The bacterial hydrogenase assembly protein HypC poses a problem of mixed chemistry. Its site spreads hydrophobic side chains across strands, loops and a helix, with acidic residues among them, so a binder must cover greasy surface without stranding charges. All structures and outcomes here are computed predictions, untested by experiment.

Target: MCLAVPGKIISLKNSNAEVDFNGVKRAVSLDLVPEAKKNDYVLVHAGFAIQVLEPKEAEETLKLFAEIYGKEHKDALSGPLSHVKP

Starting minibinder: SAAAARRRARRQIAIMVRFLIVTIVEEGEPPRKQIARLLRESDKEDVREIAQELKDYLEREAKKNPDSERIRRLHEAAKMLLEAIKELIKAMQ

Computed backbone of the complex, before any changes:
Amino acid sequence: MCLAVPGKIISLKNSNAEVDFNGVKRAVSLDLVPEAKKNDYVLVHAGFAIQVLEPKEAEETLKLFAEIYGKEHKDALSGPLSHVKP
Amino acid sequence: SAAAARRRARRQIAIMVRFLIVTIVEEGEPPRKQIARLLRESDKEDVREIAQELKDYLEREAKKNPDSERIRRLHEAAKMLLEAIKELIKAMQ
């Protein structure tokens, strides 16, 4: 089970977005991040966007998740986020 | 600056609060162990305030969208999270 997965917003209307996860497109709710725009990268958990990704925040986000969920859950955040550097 | 560091910390708290709300929607109950760890690793007043702000936002969205089951579930989860946060802060005093 993946805790959170990054993807790119391809299109959106109101609080619904089509998000591309490395070629796989899925519907994602933007209800928790209404500021998200087309072409933003978002971190997605259980069909909801929870963060609009900023490169300089990746390390801090991974650290907080590790402190809260333990070391073995970092993989859901660490893979694609390793490309998002300040 | 100290102000910039606090803004960044508050942004990270907001991300985790959103994550926890979604987790409650999926699992039906607050993950109290993870909430307690968030409170230990963060400014507790900031955590409570940010959870309150998001609950208030979702309450307004629920009023604007009374037919949205998705928004209703998020609002209920936000209420459950806020109450769990308040209980845990009291227990940690």

Each mutant is built on and compared with the working design, the best so far.

## Ile15→Met

Ile15, in the binder's first helix, touches target Gln51. The Met mutant's affinity is estimated to be far higher than the starting design's. Met15 keeps that contact and reaches target Leu43 and Ile50 on the strands and Phe65 on the helix. Its longer, unbranched chain probably fills hydrophobic space that Ile cannot. This becomes the working design.

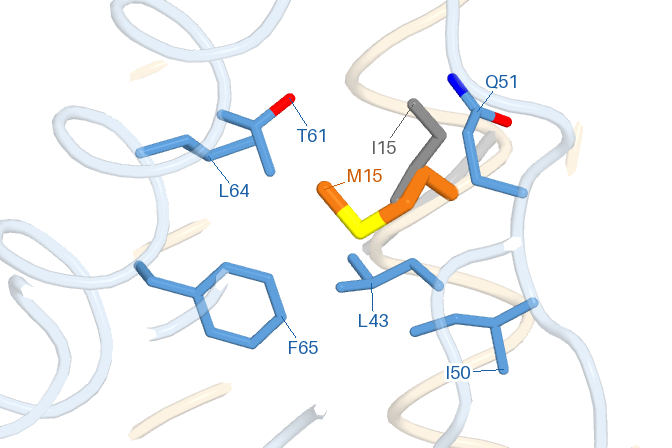
Ile15→Met, old side chain gray and new orange, with target residues including Leu43, Ile50, Gln51 and Phe65 in blue. These views use one predicted model apiece and draw its polar contacts as dashes; the text goes by what most predictions agree on, which may be fewer bonds.

## Met16→Leu/Arg18→Val

In the first helix, Met16 lies against target Leu64, Phe65 and Ile68, while Arg18 hydrogen-bonds to target Gln51 and the backbone of Leu32 and Ile50. With both replaced, predicted binding gets much worse. No reliable complex emerges, and neither replacement can be blamed individually.

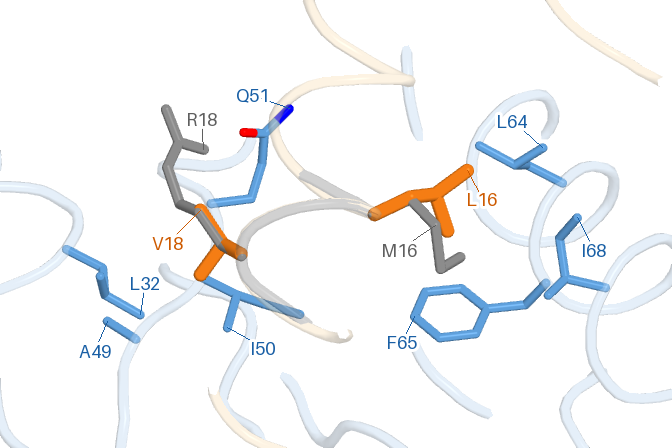
Met16→Leu/Arg18→Val overlaid on the working design's pose, near target Leu32, Ile50, Leu64 and Phe65.

## Leu20→Phe

Leu20, in the first helix, only grazes target Tyr69. The replacement leaves computed affinity essentially unaltered and is set aside. Phe20 rests on target Ile68 and Tyr69, but losses elsewhere, including binder Thr23's hydrogen bond to target His45, may offset this.

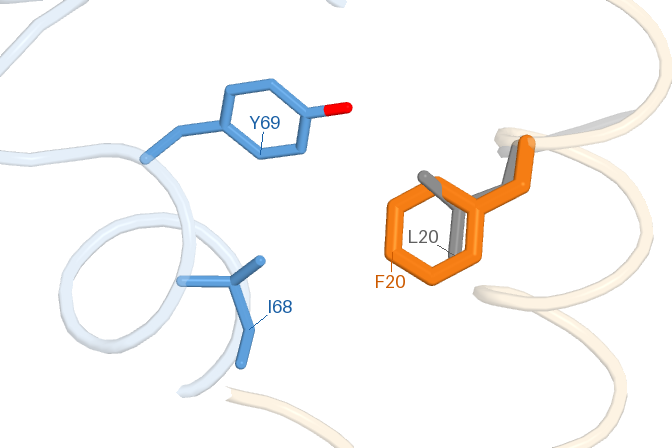
Leu20→Phe beside target Ile68 and Tyr69.

## Leu38→Ile/Leu74→His

Leu38, in the second helix, touches target Ile68; Leu74, in the fourth, covers target Asp31, Leu32 and Phe48. Modelled with the target, this mutant appears to be a much weaker binder. Ile38 keeps its contact, while His74 loses Asp31. A polar ring may suit this largely hydrophobic patch poorly, though the replacements are not separated.

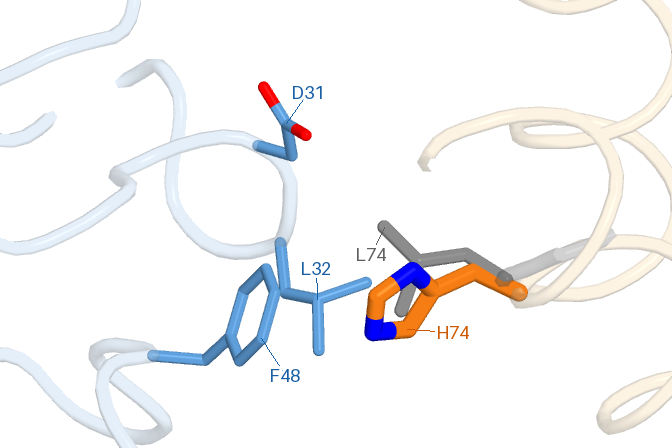
Leu74→His with target Asp31, Leu32 and Phe48.

## Arg18→Pro/Phe19→Ala

Binder Arg18 bonds to the target backbone, and neighbouring Phe19 sits among target Leu3, His45, Ile50, Phe65 and Tyr69. The mutant's affinity is estimated to be far below the working design's. Its placement is uncertain. Proline may distort the helix and alanine leave a cavity; either could suffice.

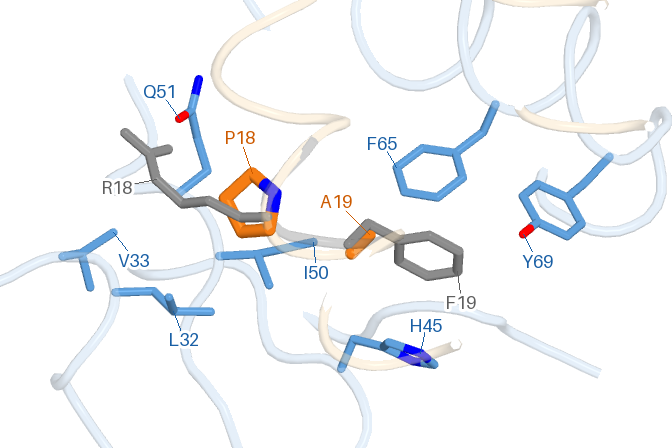
Arg18→Pro/Phe19→Ala superimposed on the working design's pose, near target Leu32, His45, Ile50 and Phe65.

## Glu26→Trp

Glu26, late in the first helix, touches Ala46 in a target loop. With Trp here, predicted binding stays about where it was. Trp26 keeps the contact and hydrogen-bonds to Ala46's backbone, but binder Gln12 and Arg37 lose hydrogen bonds, perhaps cancelling the gain. Glu26 stays.

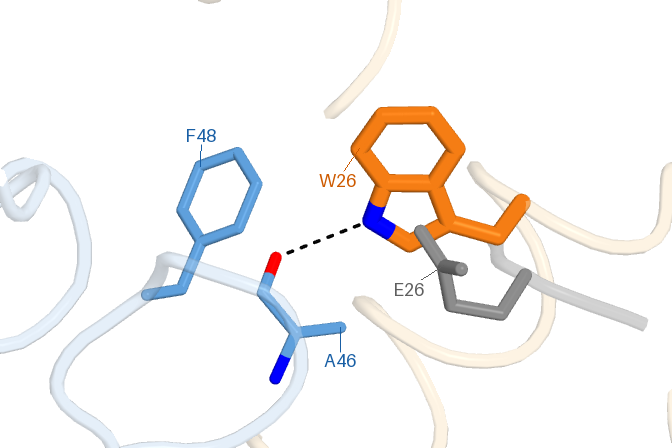
Glu26→Trp beside target Ala46 and Phe48.

## Thr23→His/Asp43→Ser

Thr23, in the first helix, hydrogen-bonds to target His45; Asp43, in a binder loop, makes no lasting target contact. The change sharply decreases predicted affinity, and no dependable binding mode remains. Crowding by the larger His23 is plausible, but an effect of Ser43 on the fold cannot be excluded.

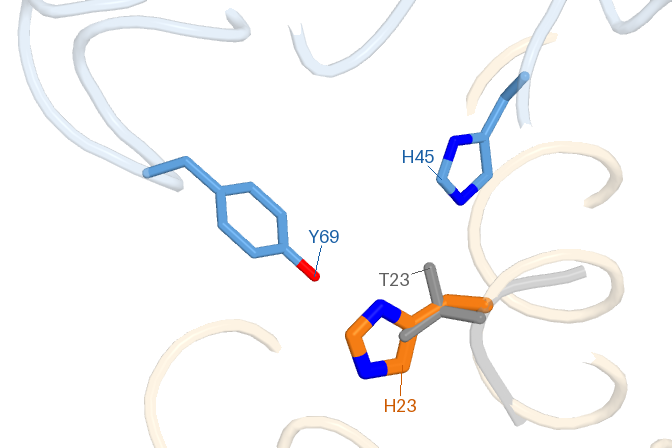
Thr23→His overlaid on the working design's pose, with target His45 and Tyr69.

## Gln34→Glu

Gln34, in the second helix, leans on target Ile68 and Tyr69. The modelled mutant seems to bind about equally well and is not kept. Glu34 touches the same residues, probably because its shape is so similar.

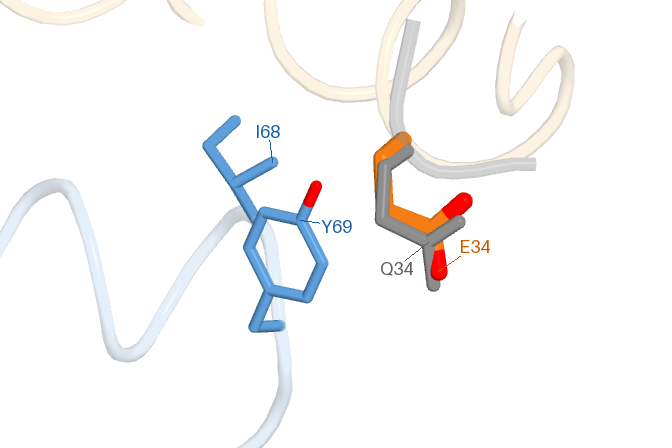
Gln34→Glu beside target Ile68 and Tyr69.

## Arg18→Ile

Besides making hydrogen bonds, binder Arg18 lies along target Leu32, Val33 and Ile50. The Ile mutant's estimated affinity is far lower than the working design's, with no trustworthy docked arrangement. A short hydrocarbon presumably leaves the target's backbone oxygens without a donor.

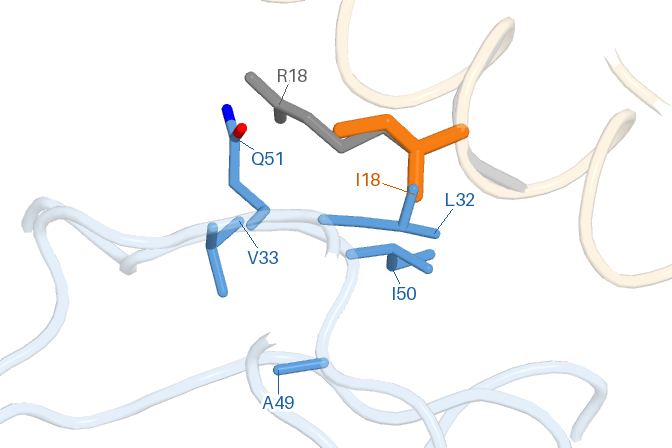
Arg18→Ile superimposed on the working design's pose, near target Leu32, Val33, Ile50 and Gln51.

## Tyr57→Val

Tyr57, in the third helix, touches target Pro34 and hydrogen-bonds to the backbone of target Asp31. With this replacement, predicted binding gets worse. Val57 makes no persistent contact, probably being too short to reach that loop.

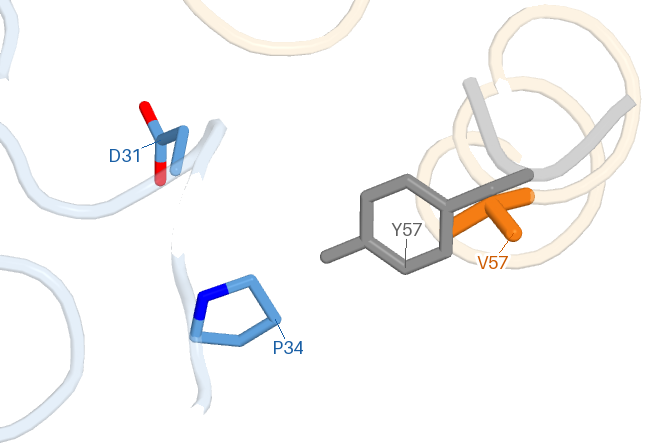
Tyr57→Val with target Asp31 and Pro34.

## Phe19→Arg/Arg70→Ala

Binder Phe19 sits between the target's strands and helix. Arg70, in the fourth helix, forms a salt bridge with target Asp31 and hydrogen-bonds to target Asn16 and Ser29. Replacing both decreases computed affinity. Arg19 keeps target His45 and Ile50 and bonds to the Cys2 backbone, but loses Leu3, Phe65 and Tyr69; Ala70 scarcely reaches Asp31. Lost packing and lost polar pairing may both contribute.

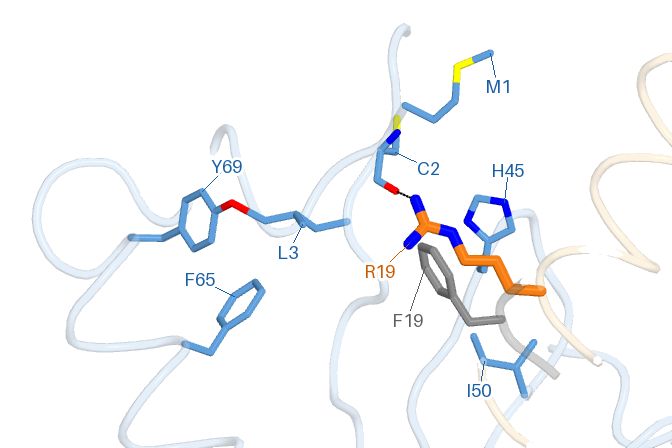
Phe19→Arg among target Cys2, Leu3, His45, Ile50, Phe65 and Tyr69.

## Lys33→Glu/Gln34→Glu

In the second helix, Lys33 has no stable target partner, while Gln34 touches target Ile68 and Tyr69. In the modelled complex, this mutant seems about as strong a binder as the working design. Neither glutamate holds a contact, suggesting both positions are peripheral. Neither is carried forward.

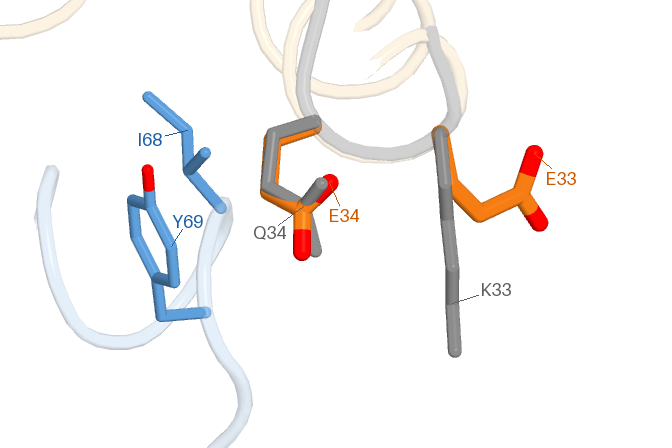
Lys33→Glu/Gln34→Glu with target Ile68 and Tyr69.

## Leu74→Trp

Binder Leu74 rests on target Asp31, Leu32 and Phe48. The Trp mutant's affinity is estimated to be much lower. Trp74 keeps these contacts and hydrogen-bonds to Asp31, yet binder Arg18, Thr23 and Glu26 lose interactions with target Gln51, His45 and Ala46, respectively. The bulky ring may shift the first helix out of place.

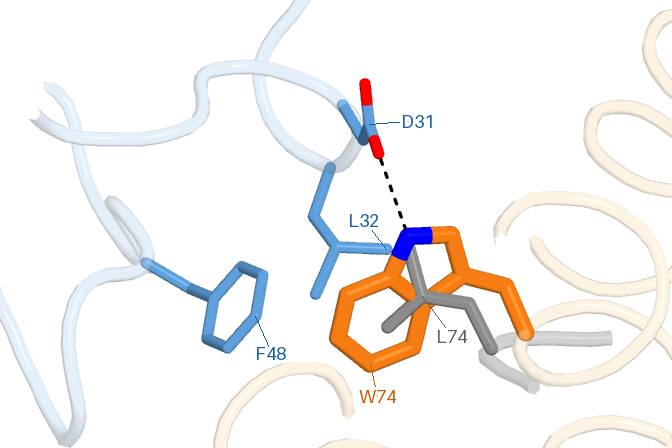
Leu74→Trp against target Asp31, Leu32 and Phe48.

## Arg37→Val/Leu74→Ala

Arg37, in the second helix, touches target Ile68 and bonds to its backbone; binder Leu74 covers the patch around target Leu32. For this pair, predicted binding weakens. Val37 retains the packing without the hydrogen bond, and Ala74 falls out of contact. Either loss could be responsible.

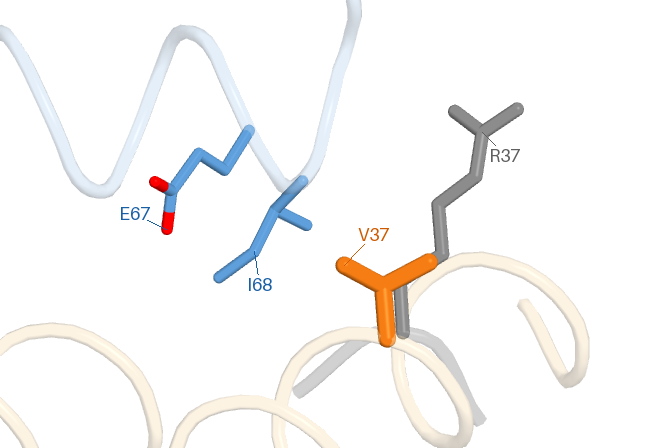
Arg37→Val near target Glu67 and Ile68.

## Arg18→Leu

Binder Arg18 links target Leu32 in a loop to Ile50 and Gln51 on a strand. The replacement greatly decreases expected affinity, and the binder finds no convincing position. Leu, like Ile, has no side-chain donor, so hydrophobic contact alone seems insufficient here.

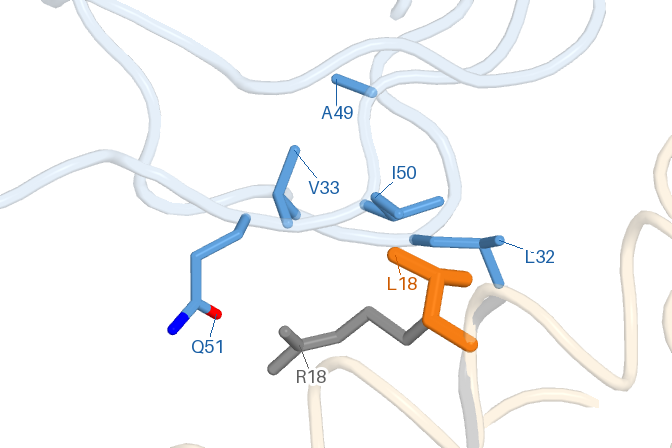
Arg18→Leu overlaid on the working design's pose, near target Leu32, Val33, Ile50 and Gln51.

## Leu20→Phe/Glu41→Arg

Binder Leu20 brushes target Tyr69, and Glu41, in the second helix, sits against the similarly charged target Glu67. Modelled in complex, the mutant appears to be a stronger binder and becomes the working design. Phe20 covers target Ile68 and Tyr69, while Arg41 forms a salt bridge with Glu67 and lies on target Leu64 and Ile68. Since Phe20 alone makes little difference, turning repulsion into attraction is the likely cause, although Phe20 may help in combination.

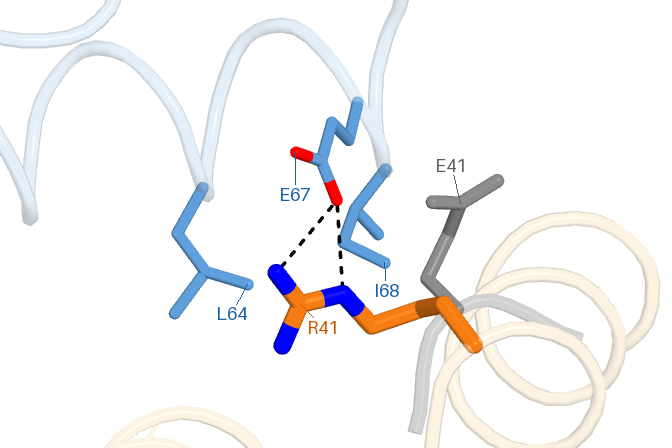
Glu41→Arg with target Leu64, Glu67 and Ile68.

## The final design and the target's preferences

The best design overall carries Ile15→Met/Leu20→Phe/Glu41→Arg and is predicted to bind far better than the start, with a confidently modelled interface.

Final sequence: SAAAARRRARRQIAMMVRFFIVTIVEEGEPPRKQIARLLRRSDKEDVREIAQELKDYLEREAKKNPDSERIRRLHEAAKMLLEAIKELIKAMQ

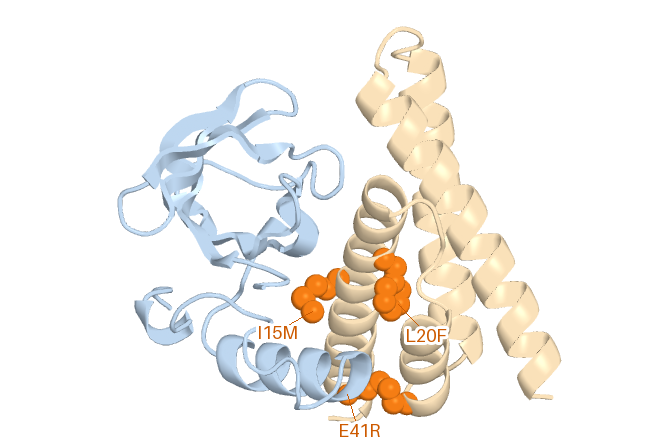
The final complex, target pale blue and binder pale orange, with binder Met15, Phe20 and Arg41 as orange spheres.

The predictions favor a first helix that lays hydrophobic side chains across the target's strands and helix: flexible Met at binder position 15, alongside Met16 and aromatic Phe19, though the latter two are tested only in paired replacements. They also favor a long hydrogen-bond donor, Arg, at 18, and possibly a small polar residue at 23.

Around this core, they favor a medium-sized hydrophobe such as Leu at binder position 74, Tyr at 57 to reach the target loop, and positive charge facing acids: Arg41 opposite target Glu67 and probably Arg70 opposite target Asp31. Binder positions 20, 26, 33 and 34 tolerate the replacements tried.

The predictions argue against aliphatic residues at binder position 18, a short side chain at 57, a bulky ring at 74 and, probably, an acid at 41. New local contacts seem worth little if they unseat the rest of the interface.